# Substitutions at the interface of a nanobody and a regulatory protein

The target is a regulatory protein, possibly a single domain of it: MSTRTFRITVRGVFDGLGAEQRAELLARAAEHDILRAAFTPEGHLSYDVAARPAFTFRFVDSGEEEEDILEASERAEEAAKAWLTERGYGYKNLRSQAEDLSQAPLGKRQRRAAARKTA

The starting binder is a nanobody, numbered sequentially along its chain: EVQLVESGGGVVQPGGSLRLSCAASGFTFDDYYNYWYRQAAGIERELIATILDDGTTYYVDSVKGRFTISRDNSENTMYLQMNSLRAEDTGLYYCARDDPFDPWYDYWGQGTLVTVSS

Modelled complex:
């Protein structure tokens, strides 16, 4: 059994932010610069709210089977939601994409949307 | 191979308009977030306009109401319509593609120069 490494992005849009909340995000913008982005188990958040209300969390996770990417994506979405909810930040259009590094695309960056509705 | 080529820059007087184009190859714009950046001499690049994969757009305050980002997927081209240009809009304009899984590797064009002067 080989361990699989998953990278998950959770993207969304801040919504309904008050002036104080926007000021908090702007004050910490250097910590969330896209140039400092990384994939971490706890989820690294990047944003540039001066330019747009979009944000991206980046997670690394693991599993044993291909299907485990779905549960990893679910954990990532819940962690992102928890981070936002704990701080009272409104959001919308939250969705995840994931890749399995044992199946990483060659040359082109193609991603599967692991958190799309199960159908 | 992913490539982006900007065009449409030039010299224009304050209050004038320009339309920049970004021709893409190796990908389609509606699969990615795409951006326009600008860079004045001696300053880091500034993100000024965003178009998401679903077509939703965002702008920084300094260009909001004056600049419009758009795309034509049949021509695989993205545009920046710039109206009511000001001297501070002078700079090199780049189009860029976002990659959520490789944030260090921005696919950039070579830039097109916009000069706003009387």

Every structure and outcome here reflects a computed picture of the interface, and none comes from an experiment.

## The binder's aromatic residues and CDR3 loop

The first variant changes binder tyrosine 35 to tryptophan and tyrosine 58 to phenylalanine, and is predicted to diminish binding. In the parent, the best design so far, both tyrosines rest against target Arg52, and Tyr35 hydrogen-bonds to it. The variant cannot be placed reliably, so neither substitution can be singled out.

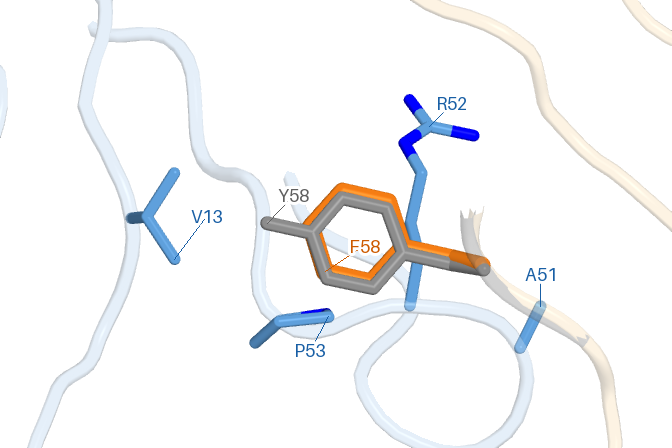
Tyrosine 58 (gray) to phenylalanine (orange), overlaid on the parent's pose beside target Ala51, Arg52 and Pro53 (blue). Here and below, any dashes link polar atoms that lie close in one sampled model; the text counts only contacts that most of the models share.

Changing phenylalanine 101 to glutamate and tyrosine 107 to aspartate brings a large predicted loss. Binder Tyr107 has no stable partner, whereas Phe101 nestles among target Arg7, Thr9, Phe39, Gln97, Ala98, Glu99 and Arg111. Burying a charge in place of that ring is probably costly.

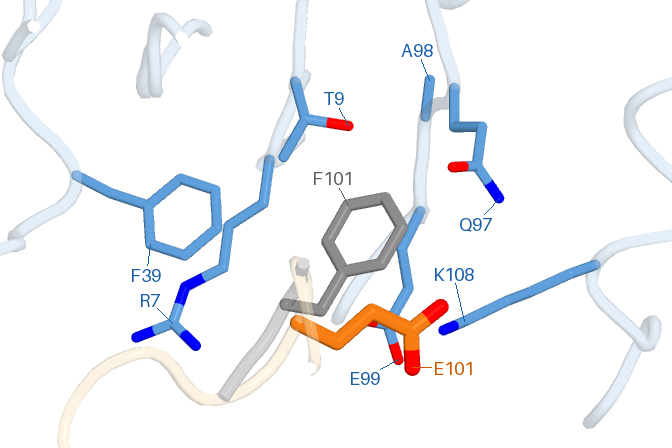
Phenylalanine 101 to glutamate, with target Arg7, Phe39 and Glu99.

Phenylalanine 29 to aspartate with phenylalanine 101 to aspartate makes a much poorer predicted binder. Of the two rings, only Phe101 consistently meets the target, and aspartate is too small to cover the same surface. Losing Phe29 might also disturb the nanobody's own fold.

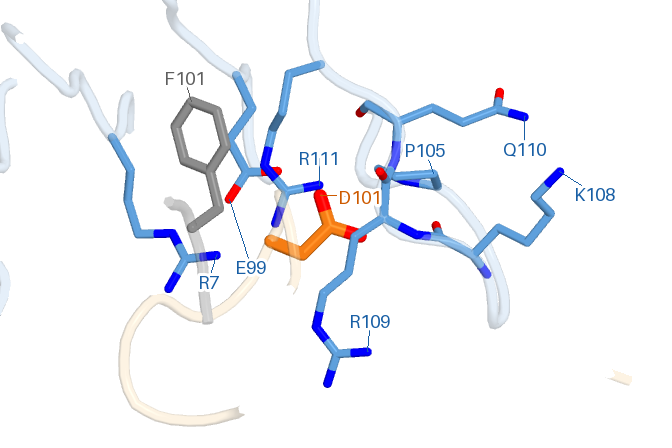
Phenylalanine 101 to aspartate, overlaid on the parent's pose near target Arg7, Glu99 and Arg111.

Proline 103 to asparagine is predicted to be damaging. The binder's proline lies against target Ile34, Ala37 and Arg58. Asparagine may give up that fit without offering anything in return, although the variant's position is uncertain.

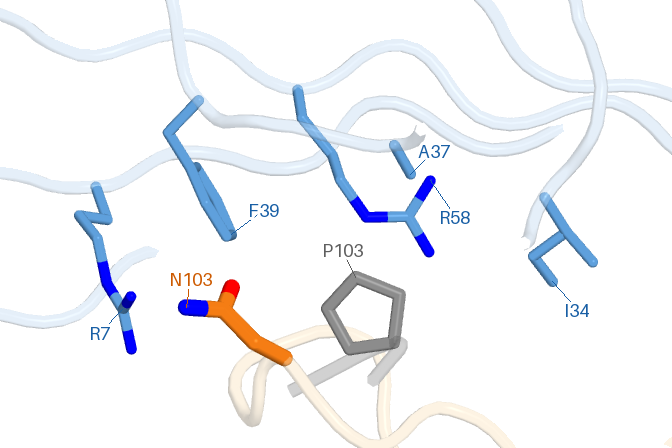
Proline 103 to asparagine, with target Ile34, Ala37 and Arg58.

Combining proline 100 to tryptophan with phenylalanine 101 to arginine gives a predicted loss. Binder Pro100 sits against target Thr9 and Arg11 and makes a backbone hydrogen bond with target Arg58. Replacing two closely fitted neighbours may reshape the loop.

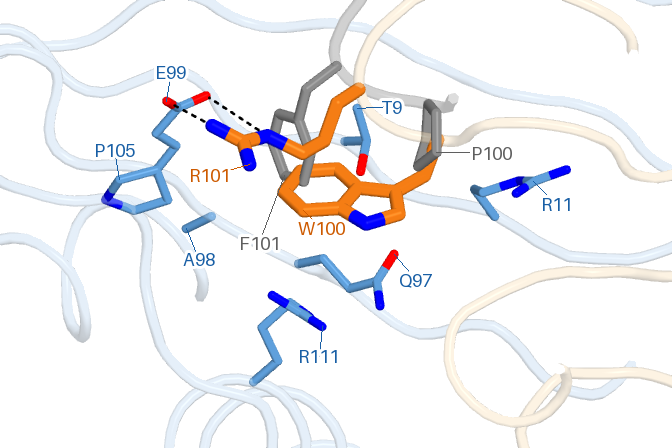
Proline 100 to tryptophan and phenylalanine 101 to arginine, with target Thr9, Arg11 and Glu99.

On its own, phenylalanine 101 to arginine is predicted to diminish binding sharply. Both charges have now fared badly here, suggesting that the patch around target Phe39 prefers a nonpolar ring. The contacts do not explain why the loss is milder alongside binder Trp100.

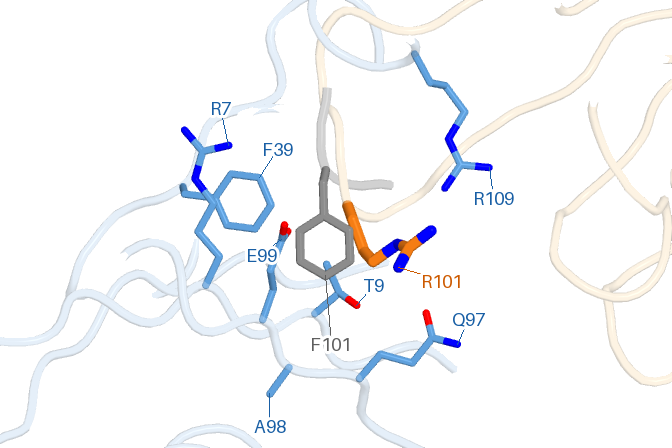
Phenylalanine 101 to arginine, with target Arg7, Phe39 and Glu99.

## Around target Arg11 and Arg95

Tyrosine 33 to aspartate with tyrosine 35 to tryptophan yields a poorer predicted binder. The parent's Tyr33 leans on target Arg11. Aspartate could in principle pair with that arginine, but no dependable arrangement emerges, and the simultaneous change beside target Arg52 obscures the cause.

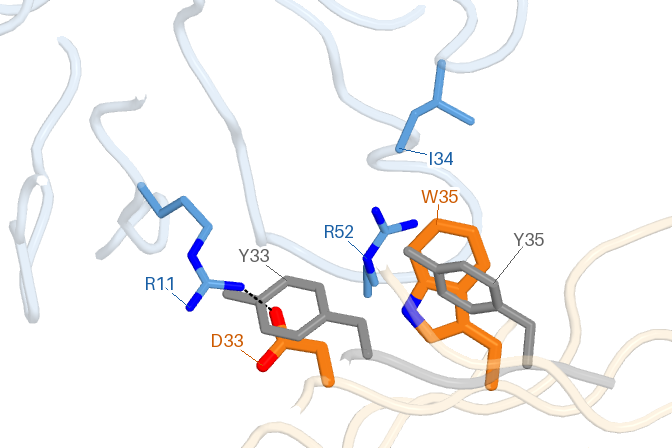
Tyrosine 33 to aspartate and tyrosine 35 to tryptophan, with target Arg11, Ile34 and Arg52.

Tyrosine 33 to tryptophan with tyrosine 105 to aspartate is predicted to boost binding. The larger ring keeps the contact with target Arg11 and also reaches Ala54. Binder position 105 goes from grazing target Arg109 to grazing Lys108, where a negative charge may be welcome, while binder Trp104 loses touch with target Arg36. Either substitution could contribute, and both pass into the new parent.

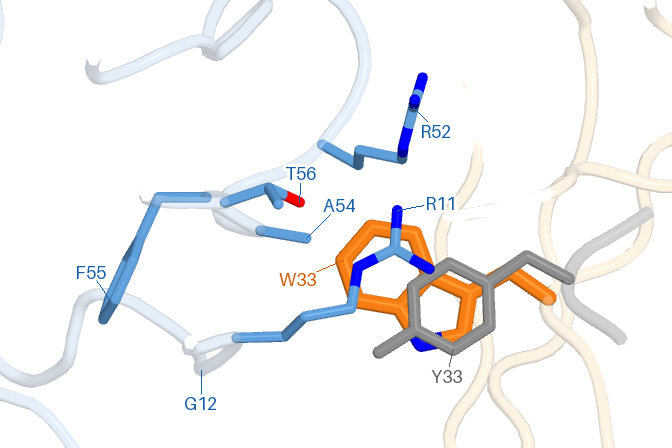
Tyrosine 33 to tryptophan, with target Arg11 and Ala54.

Returning tryptophan 33 to tyrosine while changing aspartate 98 to serine is predicted to be very damaging. Both parent residues engage target Arg11, one through its ring and the other through a salt bridge. Shrinking the ring and removing the charge plausibly loosens that hold twice over.

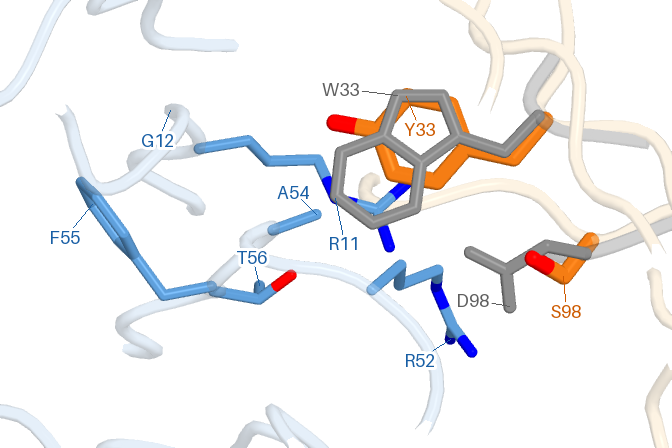
Tryptophan 33 to tyrosine and aspartate 98 to serine, overlaid on the parent's pose near target Arg11 and Ala54.

Aspartate 31 to serine with aspartate 53 to lysine produces a large predicted loss. These binder aspartates form salt bridges with target Arg112 and Arg95, respectively. Neither replacement can do so, and lysine may repel Arg95.

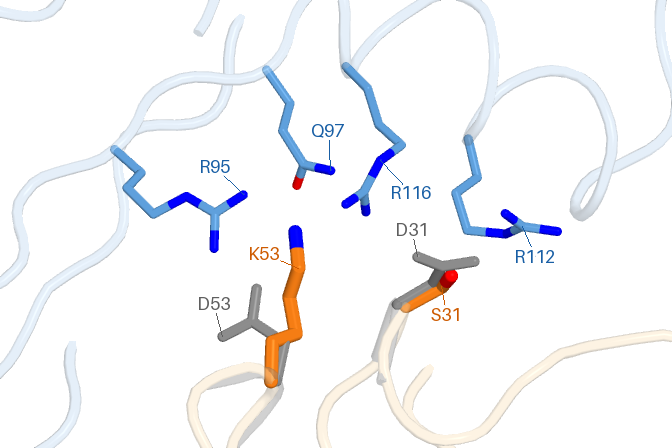
Aspartate 31 to serine and aspartate 53 to lysine, overlaid on the parent's pose near target Arg95 and Arg112.

## The centre and rim of the CDR3 contact

Tyrosine 32 to phenylalanine with proline 103 to aspartate is predicted to be advantageous, and this variant becomes the parent. The nanobody shifts on the target, and the proline's contacts disappear. Neither new residue finds a lasting partner, so direct contacts do not explain the gain. Charge might distinguish aspartate from the earlier asparagine, but other positions differ too.

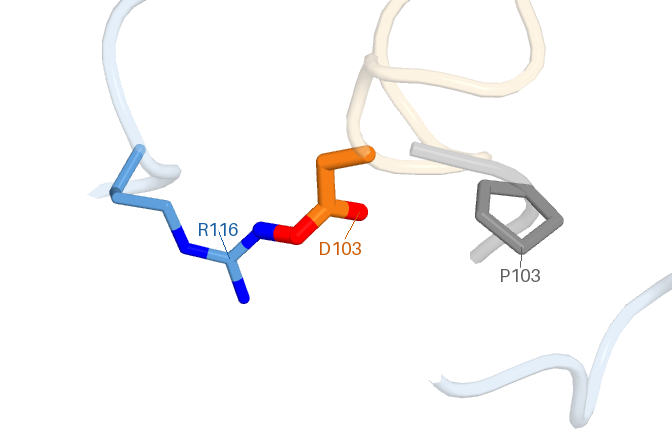
Proline 103 to aspartate near target Arg116, with the earlier binder overlaid on the variant's pose.

Tryptophan 33 to glutamate with phenylalanine 101 to leucine makes a far poorer predicted binder. The variant lacks the rings that meet target Arg11 and Phe39, and has no well-defined placement. Whether leucine alone would be tolerated remains open.

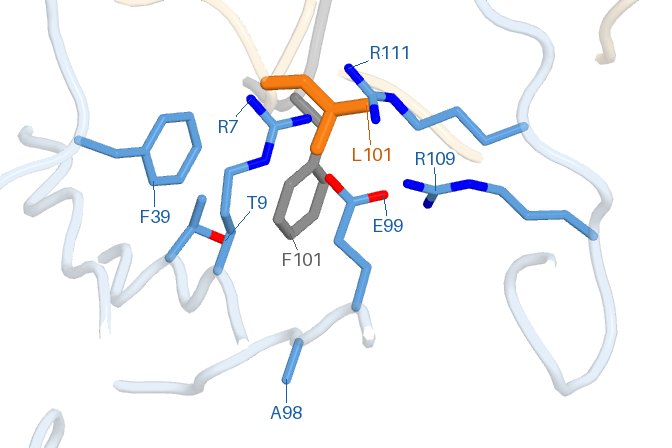
Phenylalanine 101 to leucine, overlaid on the parent's pose near target Arg7, Thr9 and Phe39.

Reverting aspartate 105 to tyrosine is predicted to diminish binding greatly. Yet the tyrosine gains a contact with target Ile34, where the aspartate has no consistent partner. An added contact is therefore no guarantee of improvement. The aspartate may help through longer-range attraction to this arginine-rich surface.

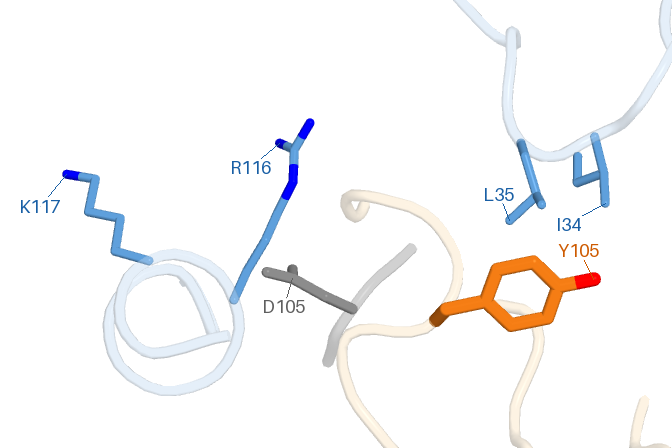
Aspartate 105 to tyrosine, with target Ile34, Leu35, Arg116 and Lys117.

Tryptophan 33 to tyrosine with phenylalanine 101 to arginine brings a steep predicted loss. The ring beside target Arg11 shrinks, and the one beside Phe39 gives way to a charge. Binder Arg101 fared very poorly alone, so it may be explanation enough.

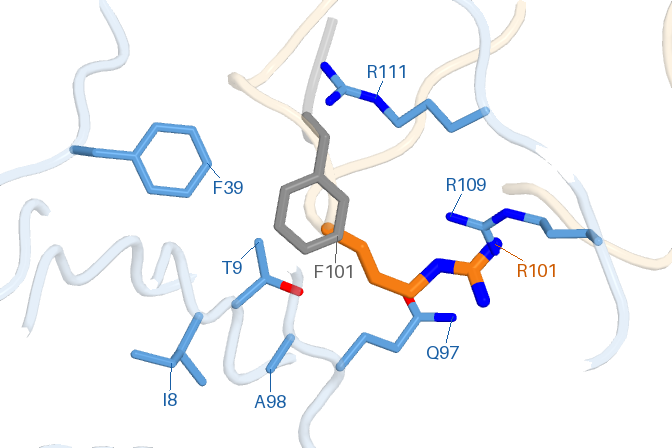
Phenylalanine 101 to arginine, overlaid on the parent's pose near target Thr9, Phe39 and Gln97.

Tyrosine 107 to asparagine brings a large predicted gain and is carried forward. Neither side chain holds a contact with the target. Elsewhere, however, binder Tyr37 and Trp108 now meet target Leu35, and binder Trp104 hydrogen-bonds to the backbone of target Ile34. The smaller residue may let this face settle against the target's loop.

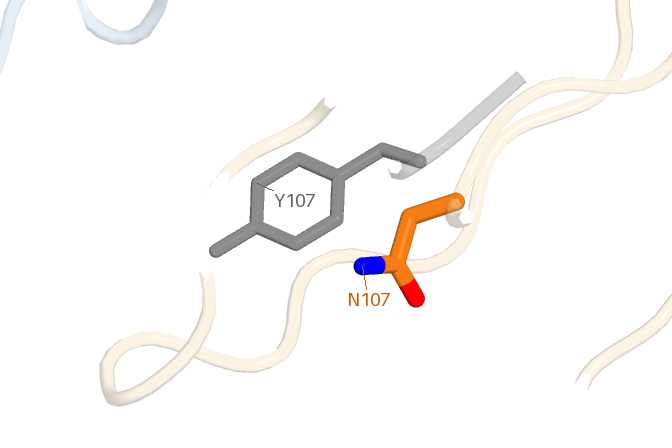
Tyrosine 107 to asparagine, with no target residue near enough to show.

## The target's arginines and the Ile34–Leu35 loop

Tyrosine 35 to phenylalanine with aspartate 53 to tyrosine is predicted to be highly damaging. The new rings still touch target Arg52 and Arg95, but the hydrogen bond to the former and the salt bridge to the latter vanish. Framework contacts with target Leu35 and Asp48 also go, and new hydrogen bonds to target Asn93 and Arg11 apparently cannot compensate.

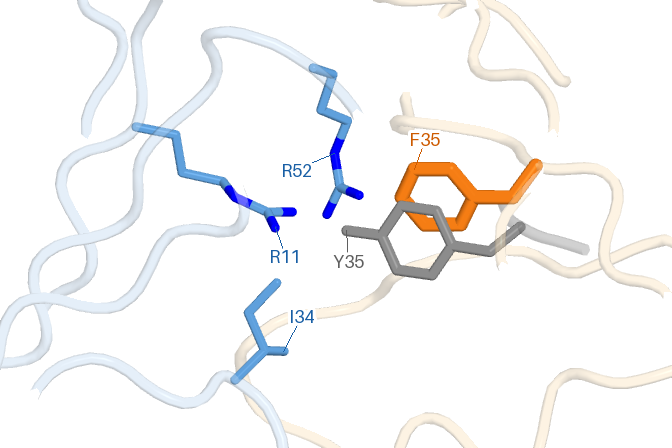
Tyrosine 35 to phenylalanine, with target Arg11, Ile34 and Arg52.

Tried on the present parent, tryptophan 33 to tyrosine with aspartate 98 to serine again gives a much poorer predicted binder. The repeat supports the idea that target Arg11 is well served by a broad ring together with a carboxylate.

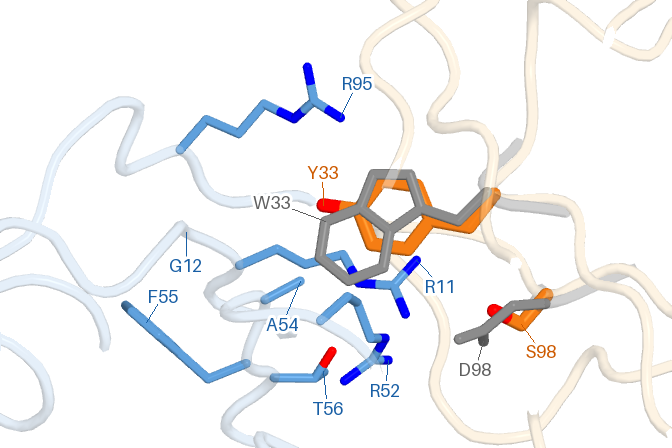
Tryptophan 33 to tyrosine and aspartate 98 to serine, overlaid on the parent's pose near target Arg11, Ala54 and Arg95.

Reverting tryptophan 33 to tyrosine and aspartate 103 to proline causes a large predicted loss. Tyrosine keeps the contacts with target Arg11 and Ala54, which hints that position 103 matters here. In this parent, Asp103 forms a salt bridge with target Lys108, whereas proline lies against Arg58. The nanobody also moves, and its Tyr37 and Trp108 leave target Leu35.

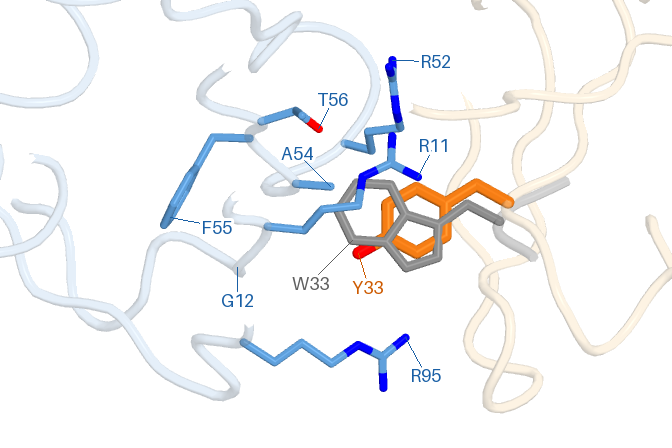
Tryptophan 33 to tyrosine, with target Arg11, Arg52 and Ala54.

Phenylalanine 101 to threonine with tryptophan 104 to valine is predicted to diminish binding severely. As the pose shifts, threonine keeps the backbone hydrogen bond with target Arg7 but otherwise rests only against Glu99. Valine loses the hydrogen bond to target Ile34 and the contact with Leu35. A new salt bridge from binder Asp98 to target Arg58 seems too little to replace the rings.

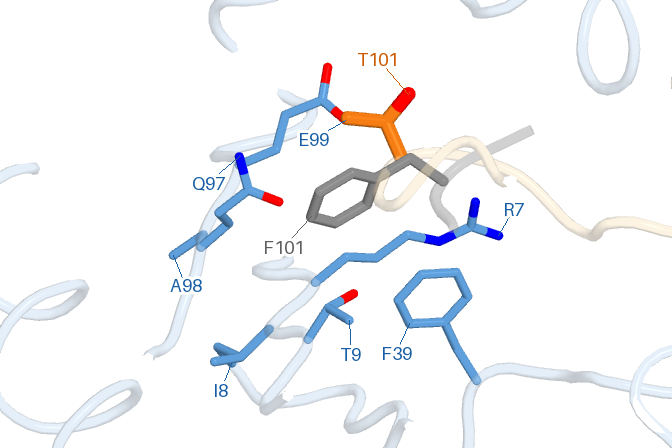
Phenylalanine 101 to threonine, with target Arg7, Phe39 and Glu99.

## The interface as a whole

The best design, a far better predicted binder than the start, carries Phe32, Trp33, Asp103, Asp105 and Asn107: EVQLVESGGGVVQPGGSLRLSCAASGFTFDDFWNYWYRQAAGIERELIATILDDGTTYYVDSVKGRFTISRDNSENTMYLQMNSLRAEDTGLYYCARDDPFDDWDDNWGQGTLVTVSS

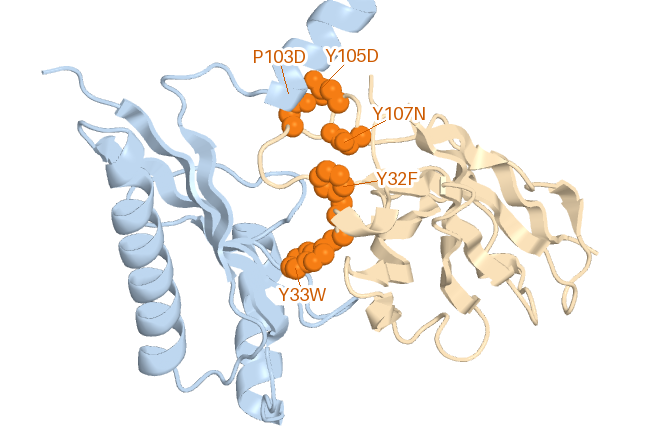
The final complex, with the target pale blue, the binder pale orange and the substituted side chains as orange spheres.

The predictions favor a binder that meets this target with aromatic rings and well-placed acids. Binder Phe101 covers the patch around target Phe39, with binder Pro100 alongside. Binder Trp33 and Asp98 share target Arg11, while binder Tyr35 and Tyr58 meet target Arg52, Tyr35 adding a hydrogen bond. Binder Asp53 and Asp103 pair with target Arg95 and Lys108, and binder Tyr37, Trp104 and Trp108 gather around target Leu35. Many of these preferences rest on paired substitutions or on contacts alone.

Single substitutions give the clearest support to binder Phe101, Asp105 and Asn107, the last two apparently acting indirectly. The predictions argue against a charge at 101, against tyrosine at 105 or 107, and against stripping away the rings and acids that engage the target's basic residues.